Target, a DNA repair protein MmcB-related protein from Alphaproteobacteria (possibly one domain of it): MSNASATPKDKQITNYLSAERITKAVASFFQEMGDATLSEFTLKTGRRVDLIALSRSQHITIVEVKSSLTDFSSDKKWQNYLDWADQFYFAVAENFPVERLADEMRCGILITDGFDTHILREAPLRKLPTQRRTHLIRRLAFAAMTRLSA

Starting design, a 93-residue minibinder: MISFPIPPILERSGEPPREVDGSEPREVATVADYVAYADEVRRRHGAEPRDILVLNFVTPDGREERALLMDDGDPAEAVRRILARRGVTLPDE

In silico complex, binder last:
Amino acid sequence: MSNASATPKDKQITNYLSAERITKAVASFFQEMGDATLSEFTLKTGRRVDLIALSRSQHITIVEVKSSLTDFSSDKKWQNYLDWADQFYFAVAENFPVERLADEMRCGILITDGFDTHILREAPLRKLPTQRRTHLIRRLAFAAMTRLSA
Amino acid sequence: MISFPIPPILERSGEPPREVDGSEPREVATVADYVAYADEVRRRHGAEPRDILVLNFVTPDGREERALLMDDGDPAEAVRRILARRGVTLPDE
Repeated sequence: MSNASATPKDKQITNYLSAERITKAVASFFQEMGDATLSEFTLKTGRRVDLIALSRSQHITIVEVKSSLTDFSSDKKWQNYLDWADQFYFAVAENFPVERLADEMRCGILITDGFDTHILREAPLRKLPTQRRTHLIRRLAFAAMTRLSA
Repeated sequence: MISFPIPPILERSGEPPREVDGSEPREVATVADYVAYADEVRRRHGAEPRDILVLNFVTPDGREERALLMDDGDPAEAVRRILARRGVTLPDE
């Protein structure tokens, strides 16, 4: 744990979870709630999301994993995912400076220690239009069935 | 015996993570005592149920571990899960 309240720019990352570790923990979180998940799914726009979850009621959640400060500070492209999910979360490890997300209210925050995941901030609901939901679910089904057959 | 040599952190949405003082005793031998440690940290620092407590502990075989604990559901079950996933078994009391 860092004892400094300032955000030192040259701080060594110890105990930071890899993006892969965070993704696995978050996938398990959704699966334990009964959702199906798919990692590295490509949207119709050509953009690849880190994780997408589909509930039994067809609720769609996109998760973007942030494993370091550089990942978050330099990338505003996550905003494009907002139109492709009912809820959008950033997923971070426990030592990520979550206060950097304090003013961004269009996303939720999931926090994980690599084993357990909790909702630090609930994502606002922005219901997908029915036609987009239907097309997205069809694409998810095809992608998942293709990976299962591989 | 699990020890808590590094201060815990309280996390609340919209606020910077707060490093806070741990509780005494800083060594625990049971699930119940682990729960009691976390409860006392929360009580001492005015934690709310939705605050997430980051606990930094050392396992009986000397590994440094971190775990998230929330004040919901069954805290003993949460602690058992935390420990089991890190290869640790403690008596319940």

The site takes in the target's loop residues E94 to P97, D113, F115 and D116, its strand residues I111 and H118 to R121, and its helical residues E32, V98 and E99. All structures and binding effects here are computed predictions, not experimental results. The starting design, which the model cannot place reliably on the target, serves as the working design until a candidate improves on it.

The first candidate is I82L, in the binder's second helix, and its predicted affinity is lower. The change keeps a hydrophobic side chain of the same size and only moves its branch point. Neither version has a dependable pose, so contacts cannot explain the difference.

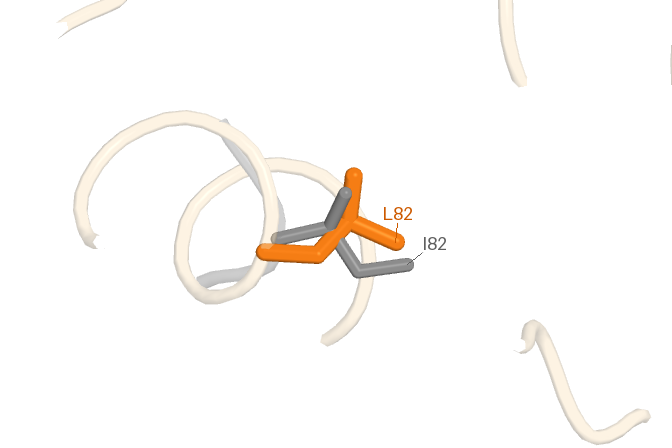
I82L, with the old binder laid onto the new pose, has no target residue close enough to draw; close-ups show the old side chain in gray, the new one in orange and target residues in blue. The close-ups each come from a single predicted structure, whose polar contacts are dashed; only those that persist from model to model count as bonds in the text.

N56P, in the binder's second strand, is expected to hurt. Proline lacks a backbone NH and often disrupts strands, which may be the cost here, but the binding mode is uncertain both before and after. The starting design stays.

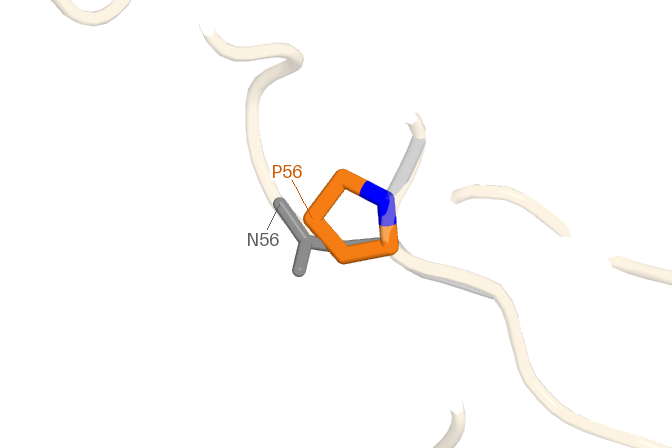
N56P, with the old binder laid onto the new pose and no target residue near enough to be drawn.

With S13A+H45N+R85K, predicted affinity is much higher, and a defined pose appears. Binder A13, in a loop, rests against target L120 and R121. Binder K85, in the second helix, lies against target F115, hydrogen-bonds to its backbone and forms a salt bridge with D116. Lysine suits such a spot, having a hydrocarbon stem for the ring and a charged tip for the acid. N45, in the binder's first helix, makes no consistent contact. The gain cannot be assigned to any one change, and all three enter the working design.

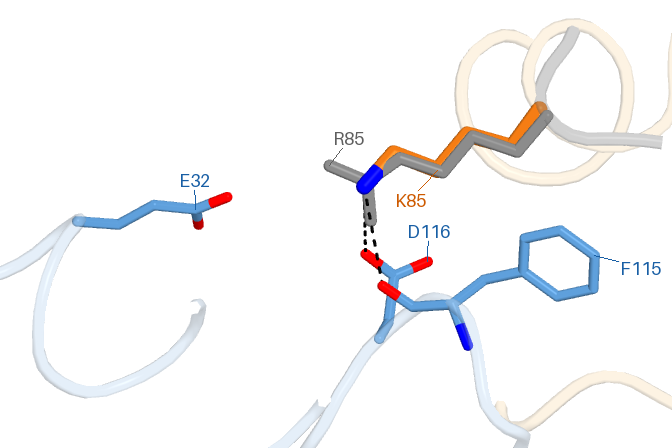
R85K with target E32, F115 and D116.

R12V is expected to hurt badly. Binder R12, a loop residue, only grazes target V98 and L120, yet with valine the model no longer settles on a pose. Such light contacts do not account for the loss. A β-branched side chain may alter the loop that carries the neighboring A13.

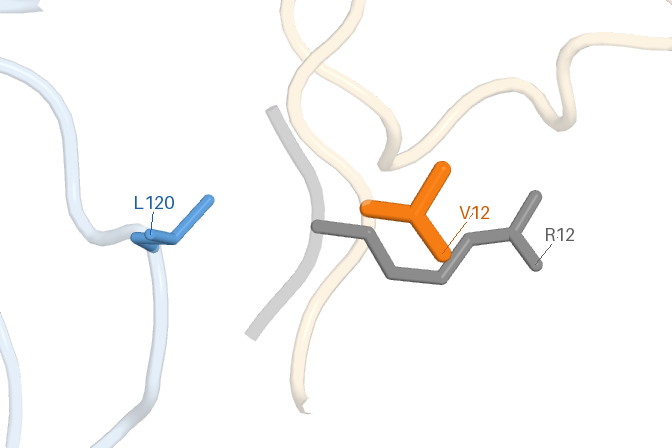
R12V, laid onto the earlier design's pose, with target L120.

M70R gives a far lower predicted affinity. Methionine in this binder loop packs against target H118, while the arginine version has no reliable placement. A flexible, neutral side chain plausibly fits against the histidine ring better than a charged group that is costly to take out of water.

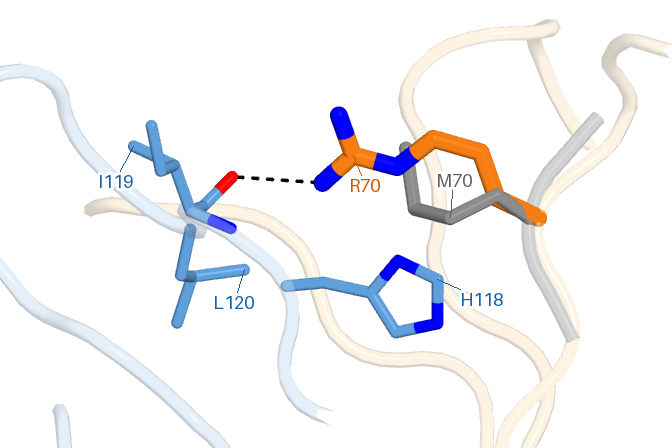
M70R with target H118, I119 and L120.

For A13Q+P17D, predicted affinity drops sharply. In the working design, binder A13 sits against target L120 and R121, and binder P17, also a loop residue, against target N95. After the changes the pose is uncertain. Glutamine may be too large for the space alanine fills, and aspartate both loosens the loop and brings negative charge toward an acidic surface. Either could be responsible.

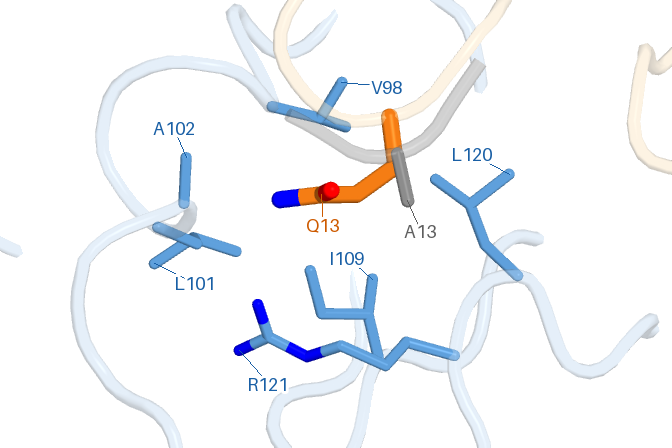
A13Q with target V98, L120, R121 and nearby residues.

L68V, in the binder's third strand, is expected to hurt considerably. Leucine packs against target I111, T112, D113 and H118. The shorter valine keeps D113 and H118, along with the backbone hydrogen bond to D113, but gives up I111 and T112 and meets E94. Elsewhere, binder I52 gains contact with target I111 while binder E11 loses it. In this setting, the rearranged packing around I111 seems to be a poor exchange, and the working design keeps L68.

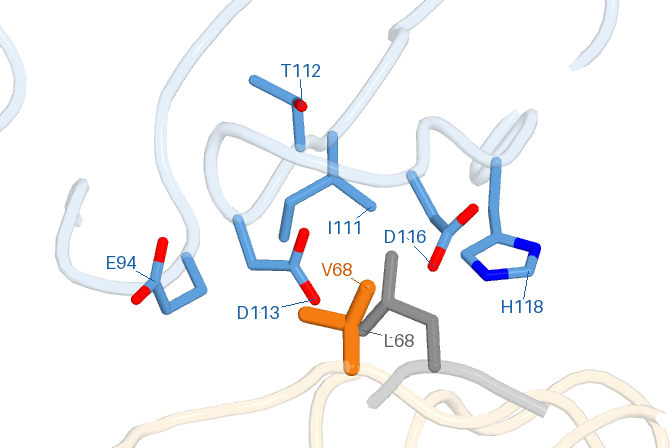
L68V with target E94, I111, T112, D113, D116 and H118.

Predicted affinity is much lower with E11L+P17L+R81Y. In the binder's first strand, L11 still packs against target I111 but cannot make the glutamate's hydrogen bond to the backbone of target N95. Binder L17 meets target V98 in place of N95. In the second helix, Y81 still touches target D116 but lacks the arginine's salt bridges to E32 and D116. The pose also shifts, with binder R66 reaching target N95 and binder A13 leaving target L120. The lost charge pairing is a plausible cause, though this candidate cannot separate the three changes.

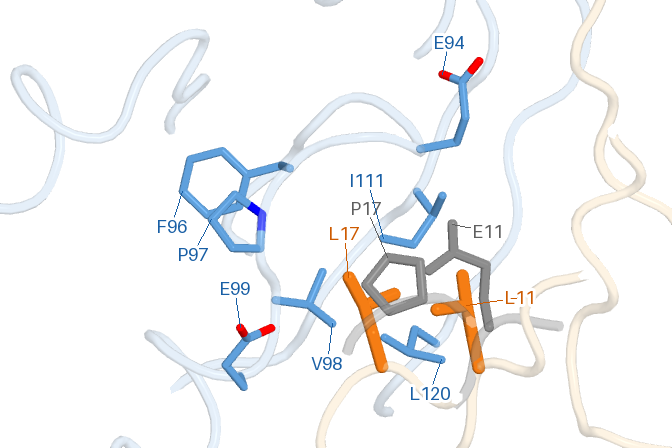
P17L and E11L with target P97, V98, I111 and surrounding residues.

R12Q+R81L is expected to do substantial harm. The model loses the pose in which binder R12 brushes target V98 and L120 and binder R81 pairs with target E32 and D116. Leucine, like tyrosine, offers those acids no positive charge. However, R12V alone was also very damaging, so position 12 may share the blame.

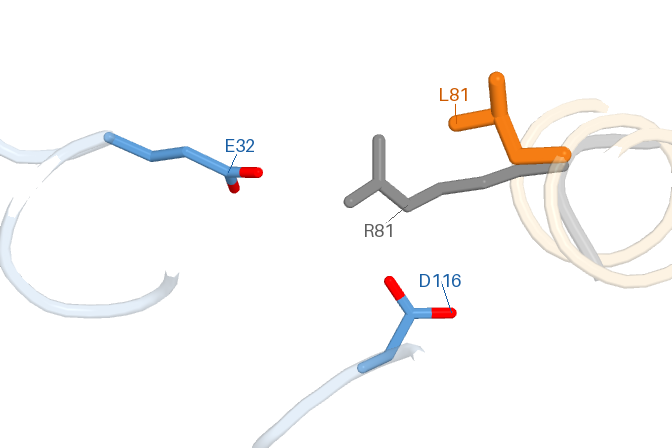
R81L, laid onto the earlier design's pose, with target E32 and D116.

A67G, in the binder's third strand, lowers predicted affinity steeply. Alanine and glycine both make only marginal contact with target D113. The difference appears next door, where binder L68 loses its backbone hydrogen bond to D113. Glycine probably makes the strand too flexible to hold that bond, an example of how a residue with little contact of its own can support one that has more.

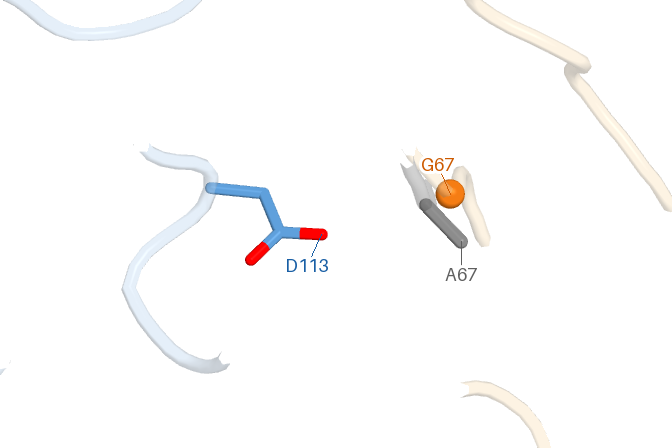
A67G with target D113.

R66N+R86M is expected to hurt a great deal. Binder R66, in the third strand, lies against target Y16 and E94. Binder R86, in the second helix, forms a salt bridge with target D113 and packs against F115. With both replaced, no trustworthy pose remains. Asparagine is much shorter than arginine, and methionine keeps much of the reach but none of the charge. Removing positive charge opposite acidic residues likely matters, although the share of each change is unknown.

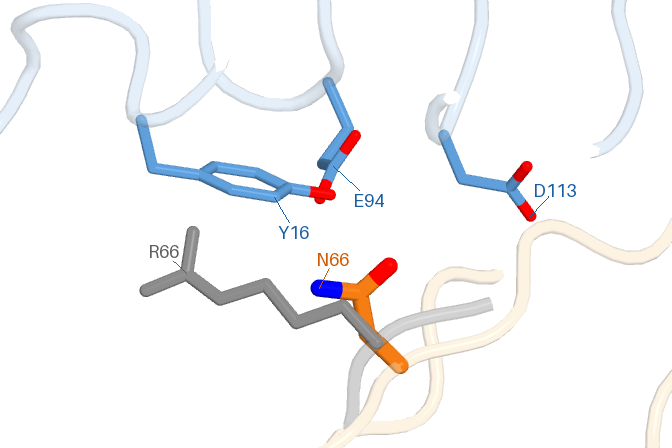
R66N, laid onto the earlier design's pose, with target Y16, E94 and D113.

With E15A, predicted affinity is lower. This binder loop position skims target V98 and E99 whichever side chain it carries. Removing an acid near target E99 might look favorable, and the unchanged contacts do not explain why it is not. E15 stays.

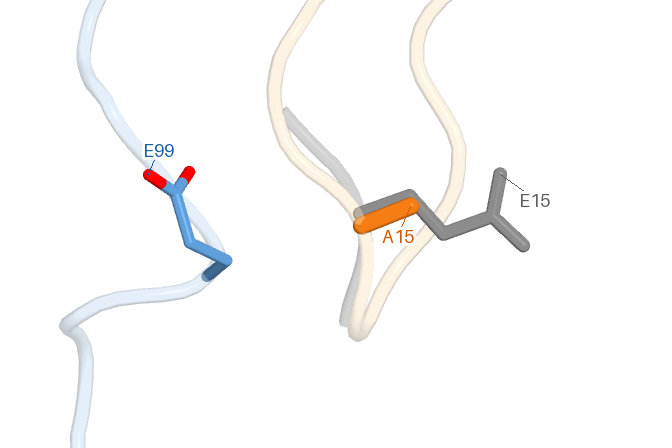
E15A with target E99.

E11L on its own is expected to help. The glutamate's hydrogen bond to the backbone of target N95 goes, and leucine keeps the packing against target I111. Binder I52 now also packs against I111, and binder L68 reaches target E94. A hydrocarbon side chain is a natural partner for isoleucine, and better hydrophobic packing appears to outweigh the lost bond. This also suggests that the failure of E11L+P17L+R81Y came from the other changes or from the combination. L11 joins the working design.

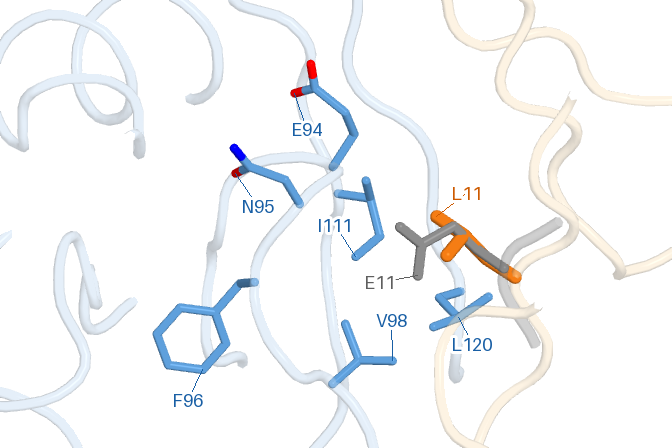
E11L with target E94, N95, F96, V98, I111 and L120.

L11M+L68K+R81K leaves predicted affinity far lower. The model can no longer place the binder with confidence. Previously, binder L11 and L68 both packed against target I111, with L68 also covering E94, T112, D113 and H118, while binder R81 paired with target E32 and D116. Methionine stays hydrophobic and K81 stays positive, whereas K68 puts a charge in the middle of a packed surface. That makes L68K the chemical suspect, but it is not tested alone.

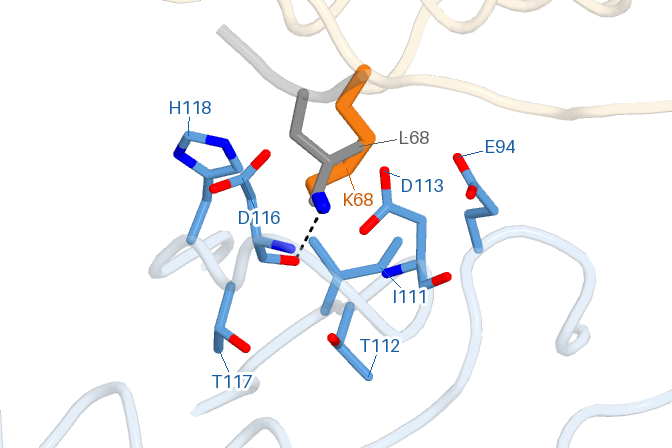
L68K with target I111, D113, H118 and neighboring residues.

Predicted affinity is higher with L68V+I82L. Binder V68 again gives up target I111 and T112. It keeps E94, H118 and D113, including the backbone hydrogen bond, and adds D116. Binder position 82 only brushes target D116 with either side chain. Each change was expected to hurt when made alone on an earlier design, so context matters. One reading is that binder L11 and I52 now cover target I111, making the longer leucine at 68 dispensable. The two changes may also depend on each other. Both are carried into the working design.

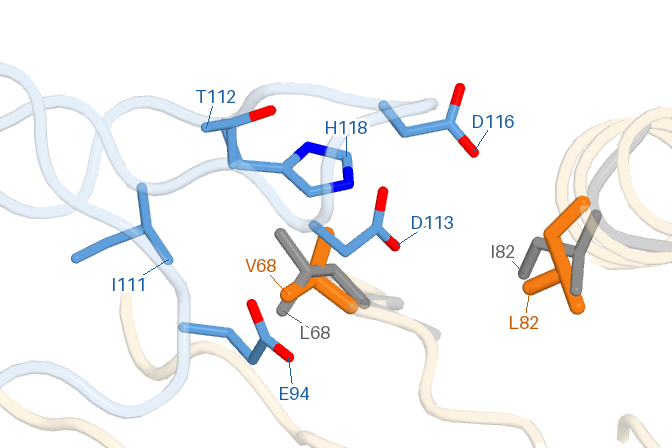
L68V and I82L with target E94, I111, T112, D113, D116 and H118.

E15R+A67I+L82W is expected to hurt severely. All three binder positions have only glancing contacts beforehand: E15 with target V98 and E99, A67 with D113, and L82 with D116. Afterward the pose is unresolved. Isoleucine and tryptophan add bulk that may crowd the interface or the binder's own fold, and arginine reverses a loop charge. The contacts do not single out a cause.

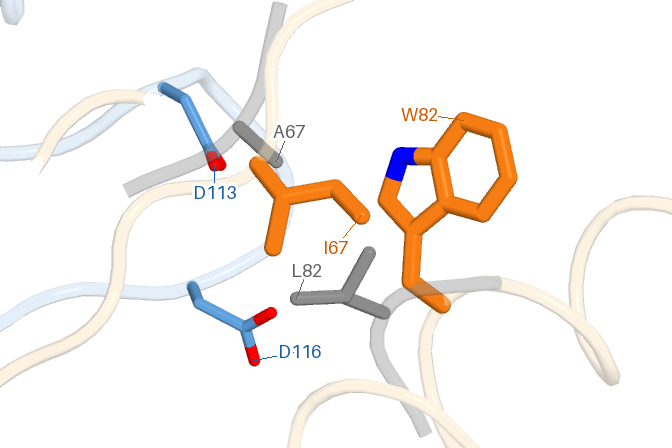
L82W and A67I, laid onto the earlier design's pose, with target D113 and D116.

R86T brings a large fall in predicted affinity, and the model loses its hold on the pose. Binder R86 forms a salt bridge with target D113 and lies against F115. Threonine is too short and uncharged to take over those roles, and it is a poorer helix former. Because this change comes alone, it supports the idea that losing R86 contributed to the result for R66N+R86M.

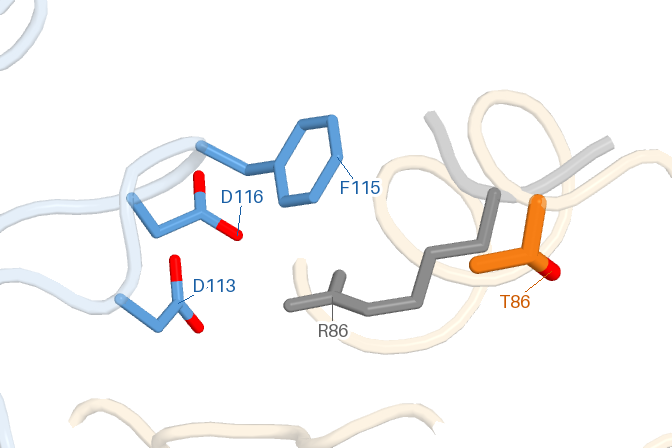
R86T, laid onto the earlier design's pose, with target D113, F115 and D116.

The best design overall is the one reached with L68V+I82L, and it differs from the start by E11L+S13A+H45N+L68V+I82L+R85K. Its predicted affinity is far higher than that of the starting design, and its interface is modelled with confidence.

Final design: MISFPIPPILLRAGEPPREVDGSEPREVATVADYVAYADEVRRRNGAEPRDILVLNFVTPDGREERAVLMDDGDPAEAVRRLLAKRGVTLPDE

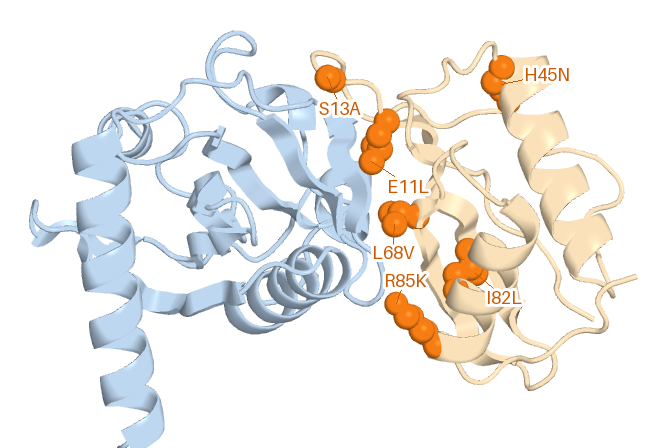
The whole final complex, with the target in pale blue, the binder in pale orange and the side chains that differ from the start as orange spheres.

The predictions favor a binder that covers the target's I111, H118 and L120 with neutral, hydrophobic side chains. Binder L11 meets I111, M70 meets H118, and I52 touches all three. Binder position 68 packs alongside them and hydrogen-bonds through its backbone to target D113. Leucine serves there, while valine is favored only in the design that also has L11 and L82. At the edge, the small binder A13 fits against target L120 and R121, and binder P16 and P17 rest on target E99 and P97.

Around this packing, the predictions favor long, positive side chains facing the target's acids. Binder R66 pairs with target E94, next to binder V54. Binder R81 and K85 pair with target D116, and binder R86 with target D113, while K85 and R86 also lie against target F115. The evidence is most direct for R86, since the others were changed only in combination.

The predictions argue against removing those positive charges, placing charge at binder position 70 and probably 68, putting glycine at 67, and adding bulk at 13, 67 or 82, though the bulky side chains were tried only with other changes. They also favor keeping binder R12 and E15, whose slight contacts understate the predicted cost of replacing them.